The target is immunity protein 8 of a polymorphic toxin system from Actinomycetes.

Target sequence: MINGGRAALKSLDLDPDPSTLPGDPSEFALIARMIVGPPDSPGEESFDVTVCSPEWLAKTCREVGGIYNARHHVVVRVEDFDVRKLRAWLAARVNEVEADTWSEIGERLGRVGYWEFEDYRT

Starting binder: ESMEELDRLSEELIEVDAPFMGPERRRVLLANLRMARRRAEQGGLESEIADVRRRIARLRAAQ

Predicted structure:
């Protein structure tokens, strides 16, 4: 009898491709798109995280007037950025989510990333 | 049929979605479309076209 589930990260795609980033950017940001679903079935839910440097965040905050909601952001120092480490970290954040329904799992994942259909709910 | 169709649908999605977007949603959408284009170049074109059409249809239905 299954009344809930555990979330699993099915895939991760990054934009821009990290290999195309300048070798010395102090200000960088990329979007990490996660596909998430139950461990035993294909993933269908998309959540996006902005992965950025402290310098990028400070610049963005200034550009928007000094108050910026960084709800779905992960801050990483440029010198510590590693795609494999990021993937493992995000997978762990997803894997620790467990709830009685998939609706509750989706709500908790919304604390980590921007849900693609956030604004389409009735 | 083609990458041109994907590009056209992407522009349409941006136009349909843009009036209701904040900066976060816009940034995410543009990145998602670039990712979709890269995947289409790697052999997933029809799937990516279908996904963009679905997103447009759902957004219009939500008006």
């Amino acid at each position: 009898m299954i009344n809930g589930g555990r979330a699993a990260l099915k895939s991760l795609d990054l934009d821009p491709d990290p290999s195309t980033l300048p070798g010395d950017p102090s200000e960088f940001a990329l979007i990490a798109r996660m596909i998430v679903g139950p461990p035993d079935s294909p993933g269908e839910e998309s959540f996006d995280v902005t992965v950025c440097s402290p310098e990028w965040l400070a610049k963005t905050c200034r550009e928007v007037g000094g108050i910026y909601n960084a709800r779905h952001h992960v801050v990483v120092r440029v010198e510590d950025f590693d795609v494999r480490k990021l993937r493992a970290w995000l997978a762990a954040r997803v894997n620790e989510v467990e709830a009685d329904t998939w609706s509750e799992i989706g709500e908790r994942l919304g604390r980590v990333g921007y849900w693609e259909f956030e604004d389409y709910r009735t | 049929e083609s990458m041109e169709e994907l590009d056209r649908l992407s522009e349409e999605l941006i136009e349909v979605d843009a009036p209701f977007m904040g900066p976060e949603r816009r940034r995410v959408l543009l990145a998602n479309l670039r990712m979709a284009r890269r995947r289409a170049e790697q052999g997933g074109l029809e799937s990516e076209i279908a996904d963009v059409r679905r997103r447009i249809a759902r957004l219009r239905a939500a008006q």

All structures and binding outcomes here were computed, and none was measured.

The first step swapped R39->M, which was predicted to hinder binding. The binder's R39, on helix 2, had formed a salt bridge with target D13 while sitting near the like-charged target R33. With methionine, the binder could not be placed reliably, perhaps because this charged patch suits a polar side chain. The starting binder remained the working design.

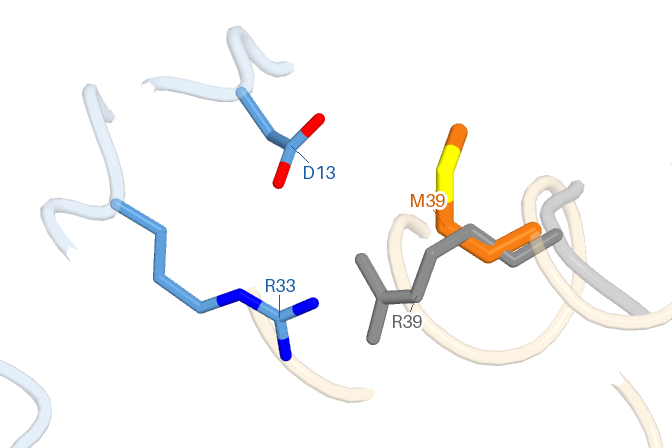
R39->M beside target D13 and R33, with the old side chain gray, the new one orange and target residues blue. Dashes in these pictures mark polar contacts in a single prediction; the discussion ignores those that don't recur across predictions.

Given M35->I, the binder was expected to bind better. On helix 2, methionine had rested against target D13, L14, D15 and R33. Isoleucine kept the first three contacts, and the binder's R39 no longer crowded target R33. A shorter, branched side chain may sit more neatly on this strand. The swap was kept.

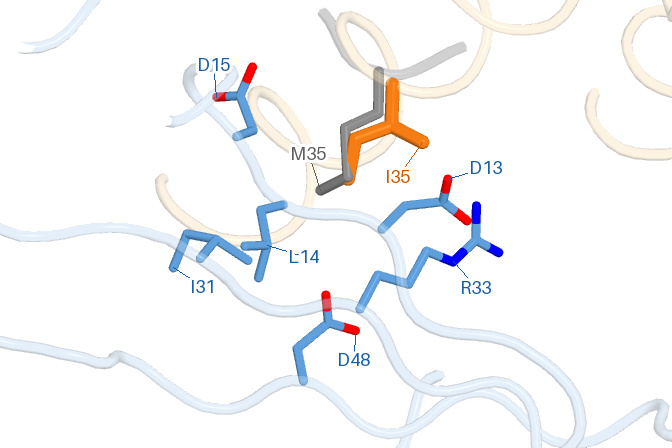
M35->I with target D13, L14, D15, I31, R33 and D48.

N32->E with D51->E was predicted to reduce affinity relative to the working design. The binder's N32, on helix 2, had touched target R33 and hydrogen-bonded to target D48, while its D51, on helix 3, paired with R33. No dependable complex emerged. An acid next to D48 could be repelled, though either swap might be responsible. Both were dropped.

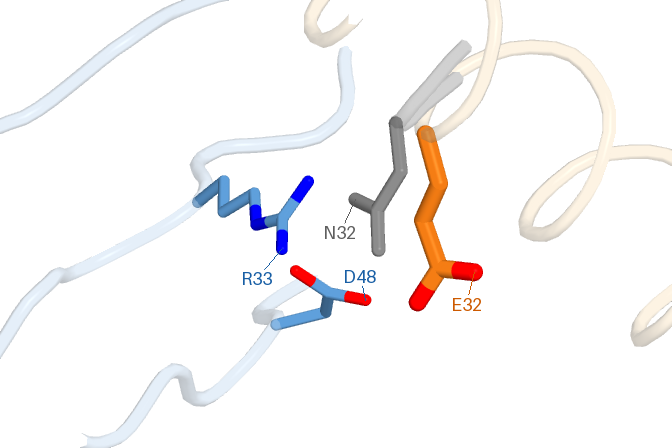
N32->E near target R33 and D48.

F20->Y plus R39->Y hindered modelled binding. On helix 1, the binder's F20 had only grazed target D119, and tyrosine there lay against target Y120. At binder position 39, however, tyrosine gave up the salt bridge to target D13 and found no lasting partner, which may have outweighed the new contact. Neither swap stayed.

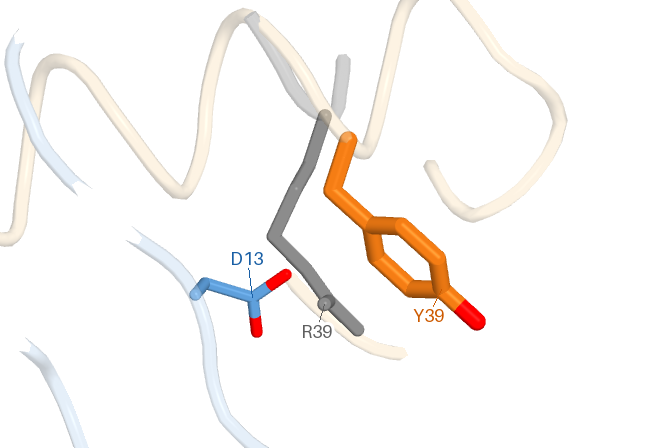
R39->Y beside target D13.

With L29->E and N32->Y, both on helix 2, the binder was expected to bind worse. Position 29 had no consistent target contact either way. The binder's Y32 still touched target R33 but lacked the hydrogen bond to target D48, and its ring may have been too bulky here. The pair was set aside.

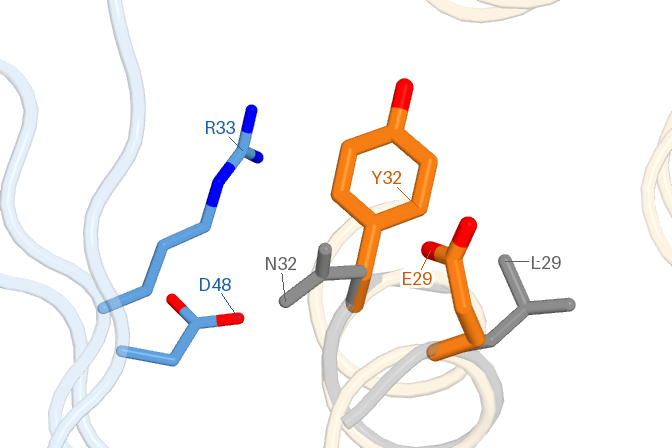
N32->Y and L29->E with target R33 and D48.

E24->L with R58->E was predicted to leave affinity about the same. On helix 2, leucine kept the contact with target Y114 but lost a salt bridge to target R71 and a hydrogen bond to target H72. On helix 3, the binder's E58 still touched target F117, though it now lay near the like-charged target E116. The contacts don't explain why this cost so little. The working design was unchanged.

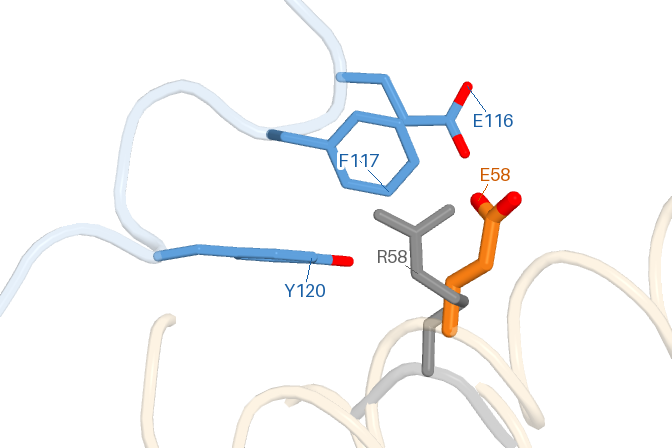
R58->E with target E116, F117 and Y120.

L59->I and A62->L, at the end of helix 3, together helped predicted binding. Isoleucine preserved position 59's contact with target Y120, and leucine reached the same ring where alanine had made no stable contact. Extra nonpolar surface against the tyrosine is a plausible reason. Both swaps joined the working design.

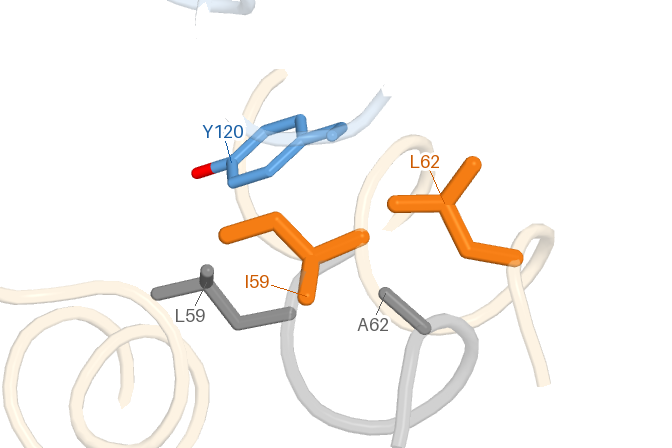
L59->I and A62->L around target Y120.

Given N32->T and D51->R, the binder was expected to bind far worse. These swaps replaced the asparagine that bonded to target D48 and reversed the charge that paired with target R33. The binder had no reliable placement, leaving no new contacts to interpret, and the working design stood.

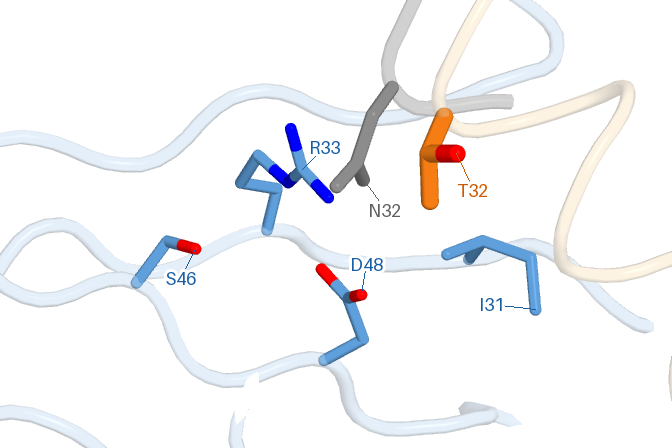
N32->T with target I31, R33, S46 and D48.

The next step combined M21->I with the same N32->T and D51->R, and was predicted to enhance affinity over the working design. The binder's T32 touched target R33. Its R51, although near that positive charge, lay on target I35 and formed a salt bridge with target E44, while its E48 took over the pairing with R33. Binder V28 also gained target I31, though binder E24 and R25 lost some contacts.

Only M21->I separated this step from the previous one, so it made the difference in this combination. Yet this loop position went only from no regular contact to brushing target D119 and Y120, too little to explain the reversal. All three swaps were kept.

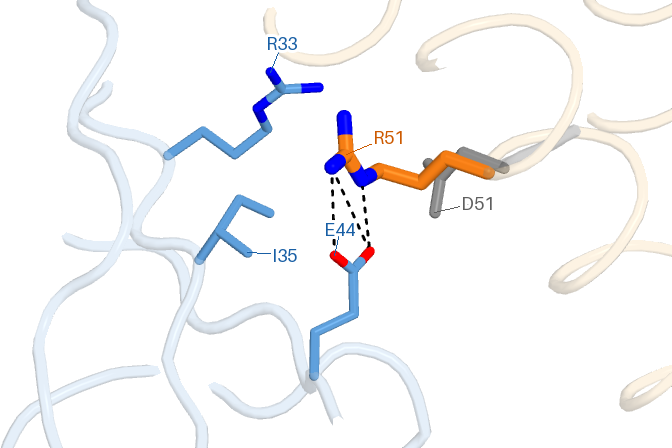
D51->R with target R33, I35 and E44.

I21->H, R34->Y and R51->Y together greatly hindered predicted binding, and no trustworthy complex formed. Besides replacing the loop isoleucine, they removed two salt bridges, from binder R34 on helix 2 to target D15 and from binder R51 to target E44. Neutral tyrosines cannot supply that charge, though the blame could not be divided. All three were discarded.

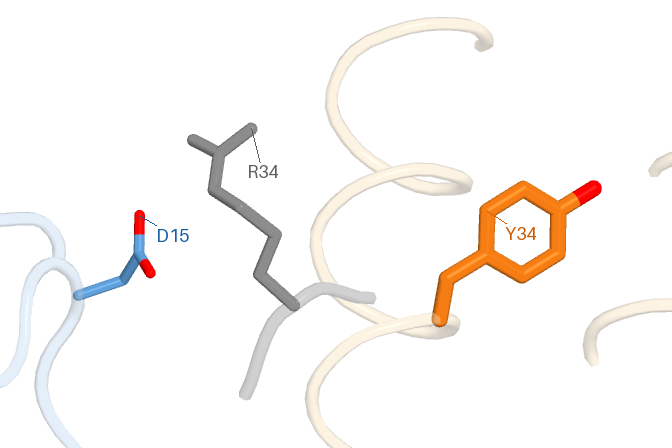
R34->Y beside target D15, laid onto the earlier design's pose.

With R25->V and R38->K on helix 2, the binder was expected to bind much worse. Its R25 had leaned on target Y114, and its R38 had both paired with target D15 and hydrogen-bonded to the backbone of target L14. The variant's position was uncertain. Lysine keeps the charge but may not manage both bonds, and valine may be too short to reach Y114. Neither was kept.

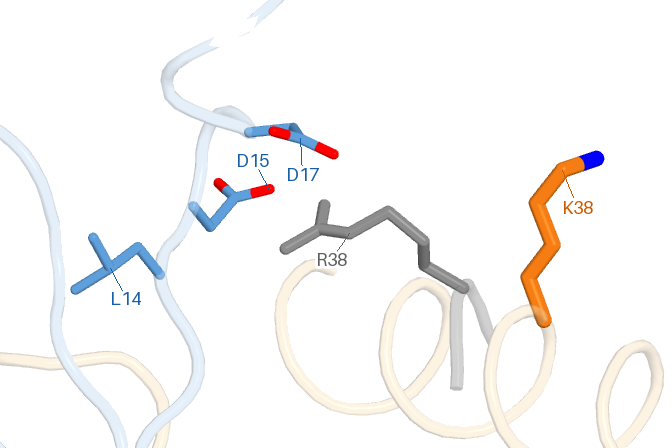
R38->K with target L14, D15 and D17, laid onto the earlier design's pose.

R39->Y with R51->F was predicted to reduce affinity sharply. The binder's arginines had formed salt bridges with target D13 and E44, respectively, and with rings in their place it found no convincing fit. Aromatic side chains may be poor partners for these acids. The working design kept both arginines.

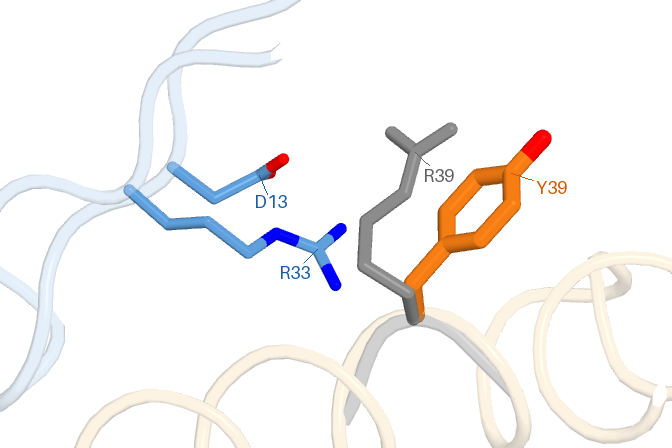
R39->Y with target D13 and R33, laid onto the earlier design's pose.

R34->L, R38->H and R58->E badly hindered modelled binding, leaving no dependable complex. The first two removed both arginines paired with target D15, a likely cause. R58->E had been tolerated alongside E24->L, but the binder's R58 had since gained a salt bridge with target E45, so reversing it may now have cost more. The swaps were dropped.

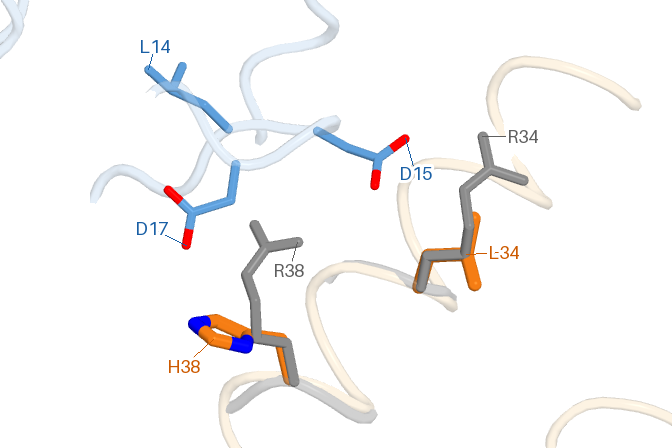
R38->H and R34->L with target L14, D15 and D17, laid onto the earlier design's pose.

Given R38->E and E48->L, the binder was expected to bind far worse. The first put an acid where arginine had held target D15 and the L14 backbone, and the second removed helix 3's salt bridge to target R33. The binder could not be positioned with confidence, plausibly because charge pairing suffered at both sites. Neither swap was carried forward.

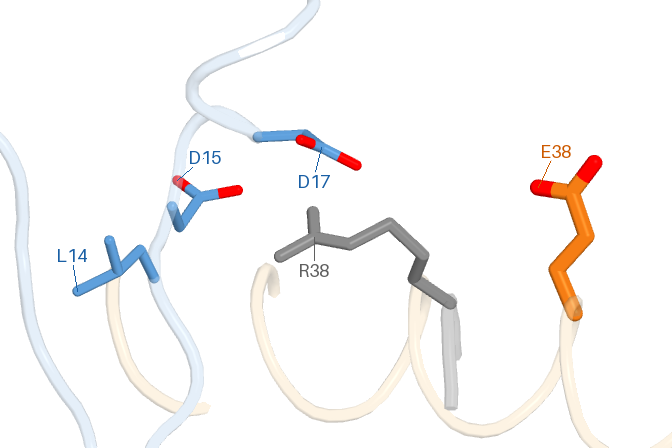
R38->E with target L14, D15 and D17, laid onto the earlier design's pose.

R27->M with V28->Y, on helix 2, was predicted to reduce affinity greatly. The binder's R27 had no persistent contact by then, but its V28 nestled against target I31 and D48. The resulting arrangement was unreliable, and tyrosine may simply have been too large for that space. The working design stayed as it was.

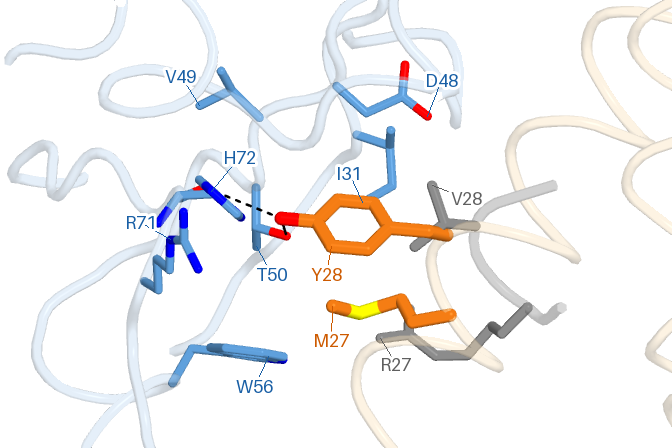
V28->Y and R27->M with target I31, D48, V49, T50, W56, R71 and H72.

V28->I with R39->Q helped predicted binding. Isoleucine, one carbon larger than valine, kept the contacts with target I31 and D48. Glutamine still touched target D13, losing the salt bridge but also the repulsion from target R33, and binder T32 lost its contact with R33. A snugger fit at 28 or a neutral, polar residue at 39 could explain the gain. Both swaps were kept.

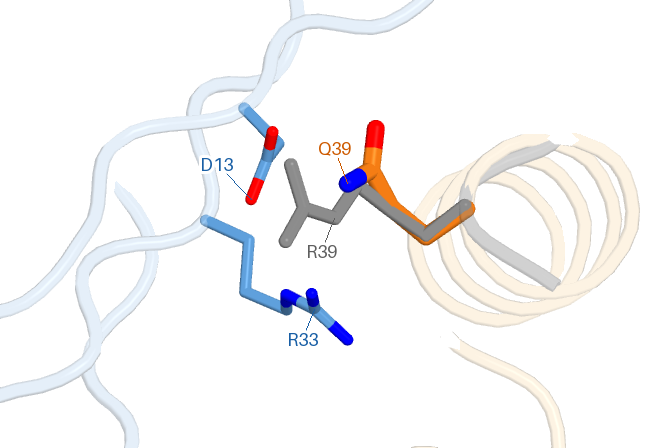
R39->Q beside target D13 and R33.

That design was the best overall, with a confidently modelled interface and far better predicted binding than the start. It carried M21->I, V28->I, N32->T, M35->I, R39->Q, D51->R, L59->I and A62->L.

Final binder: ESMEELDRLSEELIEVDAPFIGPERRRILLATLRIARRQAEQGGLESEIARVRRRIARIRALQ

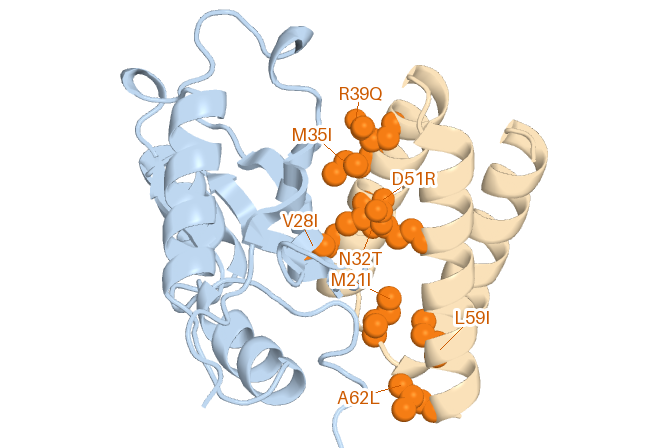
The final complex, with the target pale blue, the binder pale orange and side chains that differ from the start as orange spheres.

The predictions favor a binder that meets this target's acids with arginines. On helix 2, R34 and R38 pair with target D15, and R25 with target D48. On helix 3, R51, R54, R55 and R58 cover target E44, E45 and E116, while binder E48 answers target R33.

They also favor aliphatic side chains: binder I28 against target I31, binder I35 over target D13 to D15, binder I59 and L62 against target Y120, and I21 in the binder's loop beside target D119. Binder position 39 appears to suit a polar residue such as glutamine.

The changes to avoid, judging mostly from combined swaps, are replacing binder R34 or R38, putting methionine at 39, and placing aromatic rings at binder positions 28, 32, 39 or 51.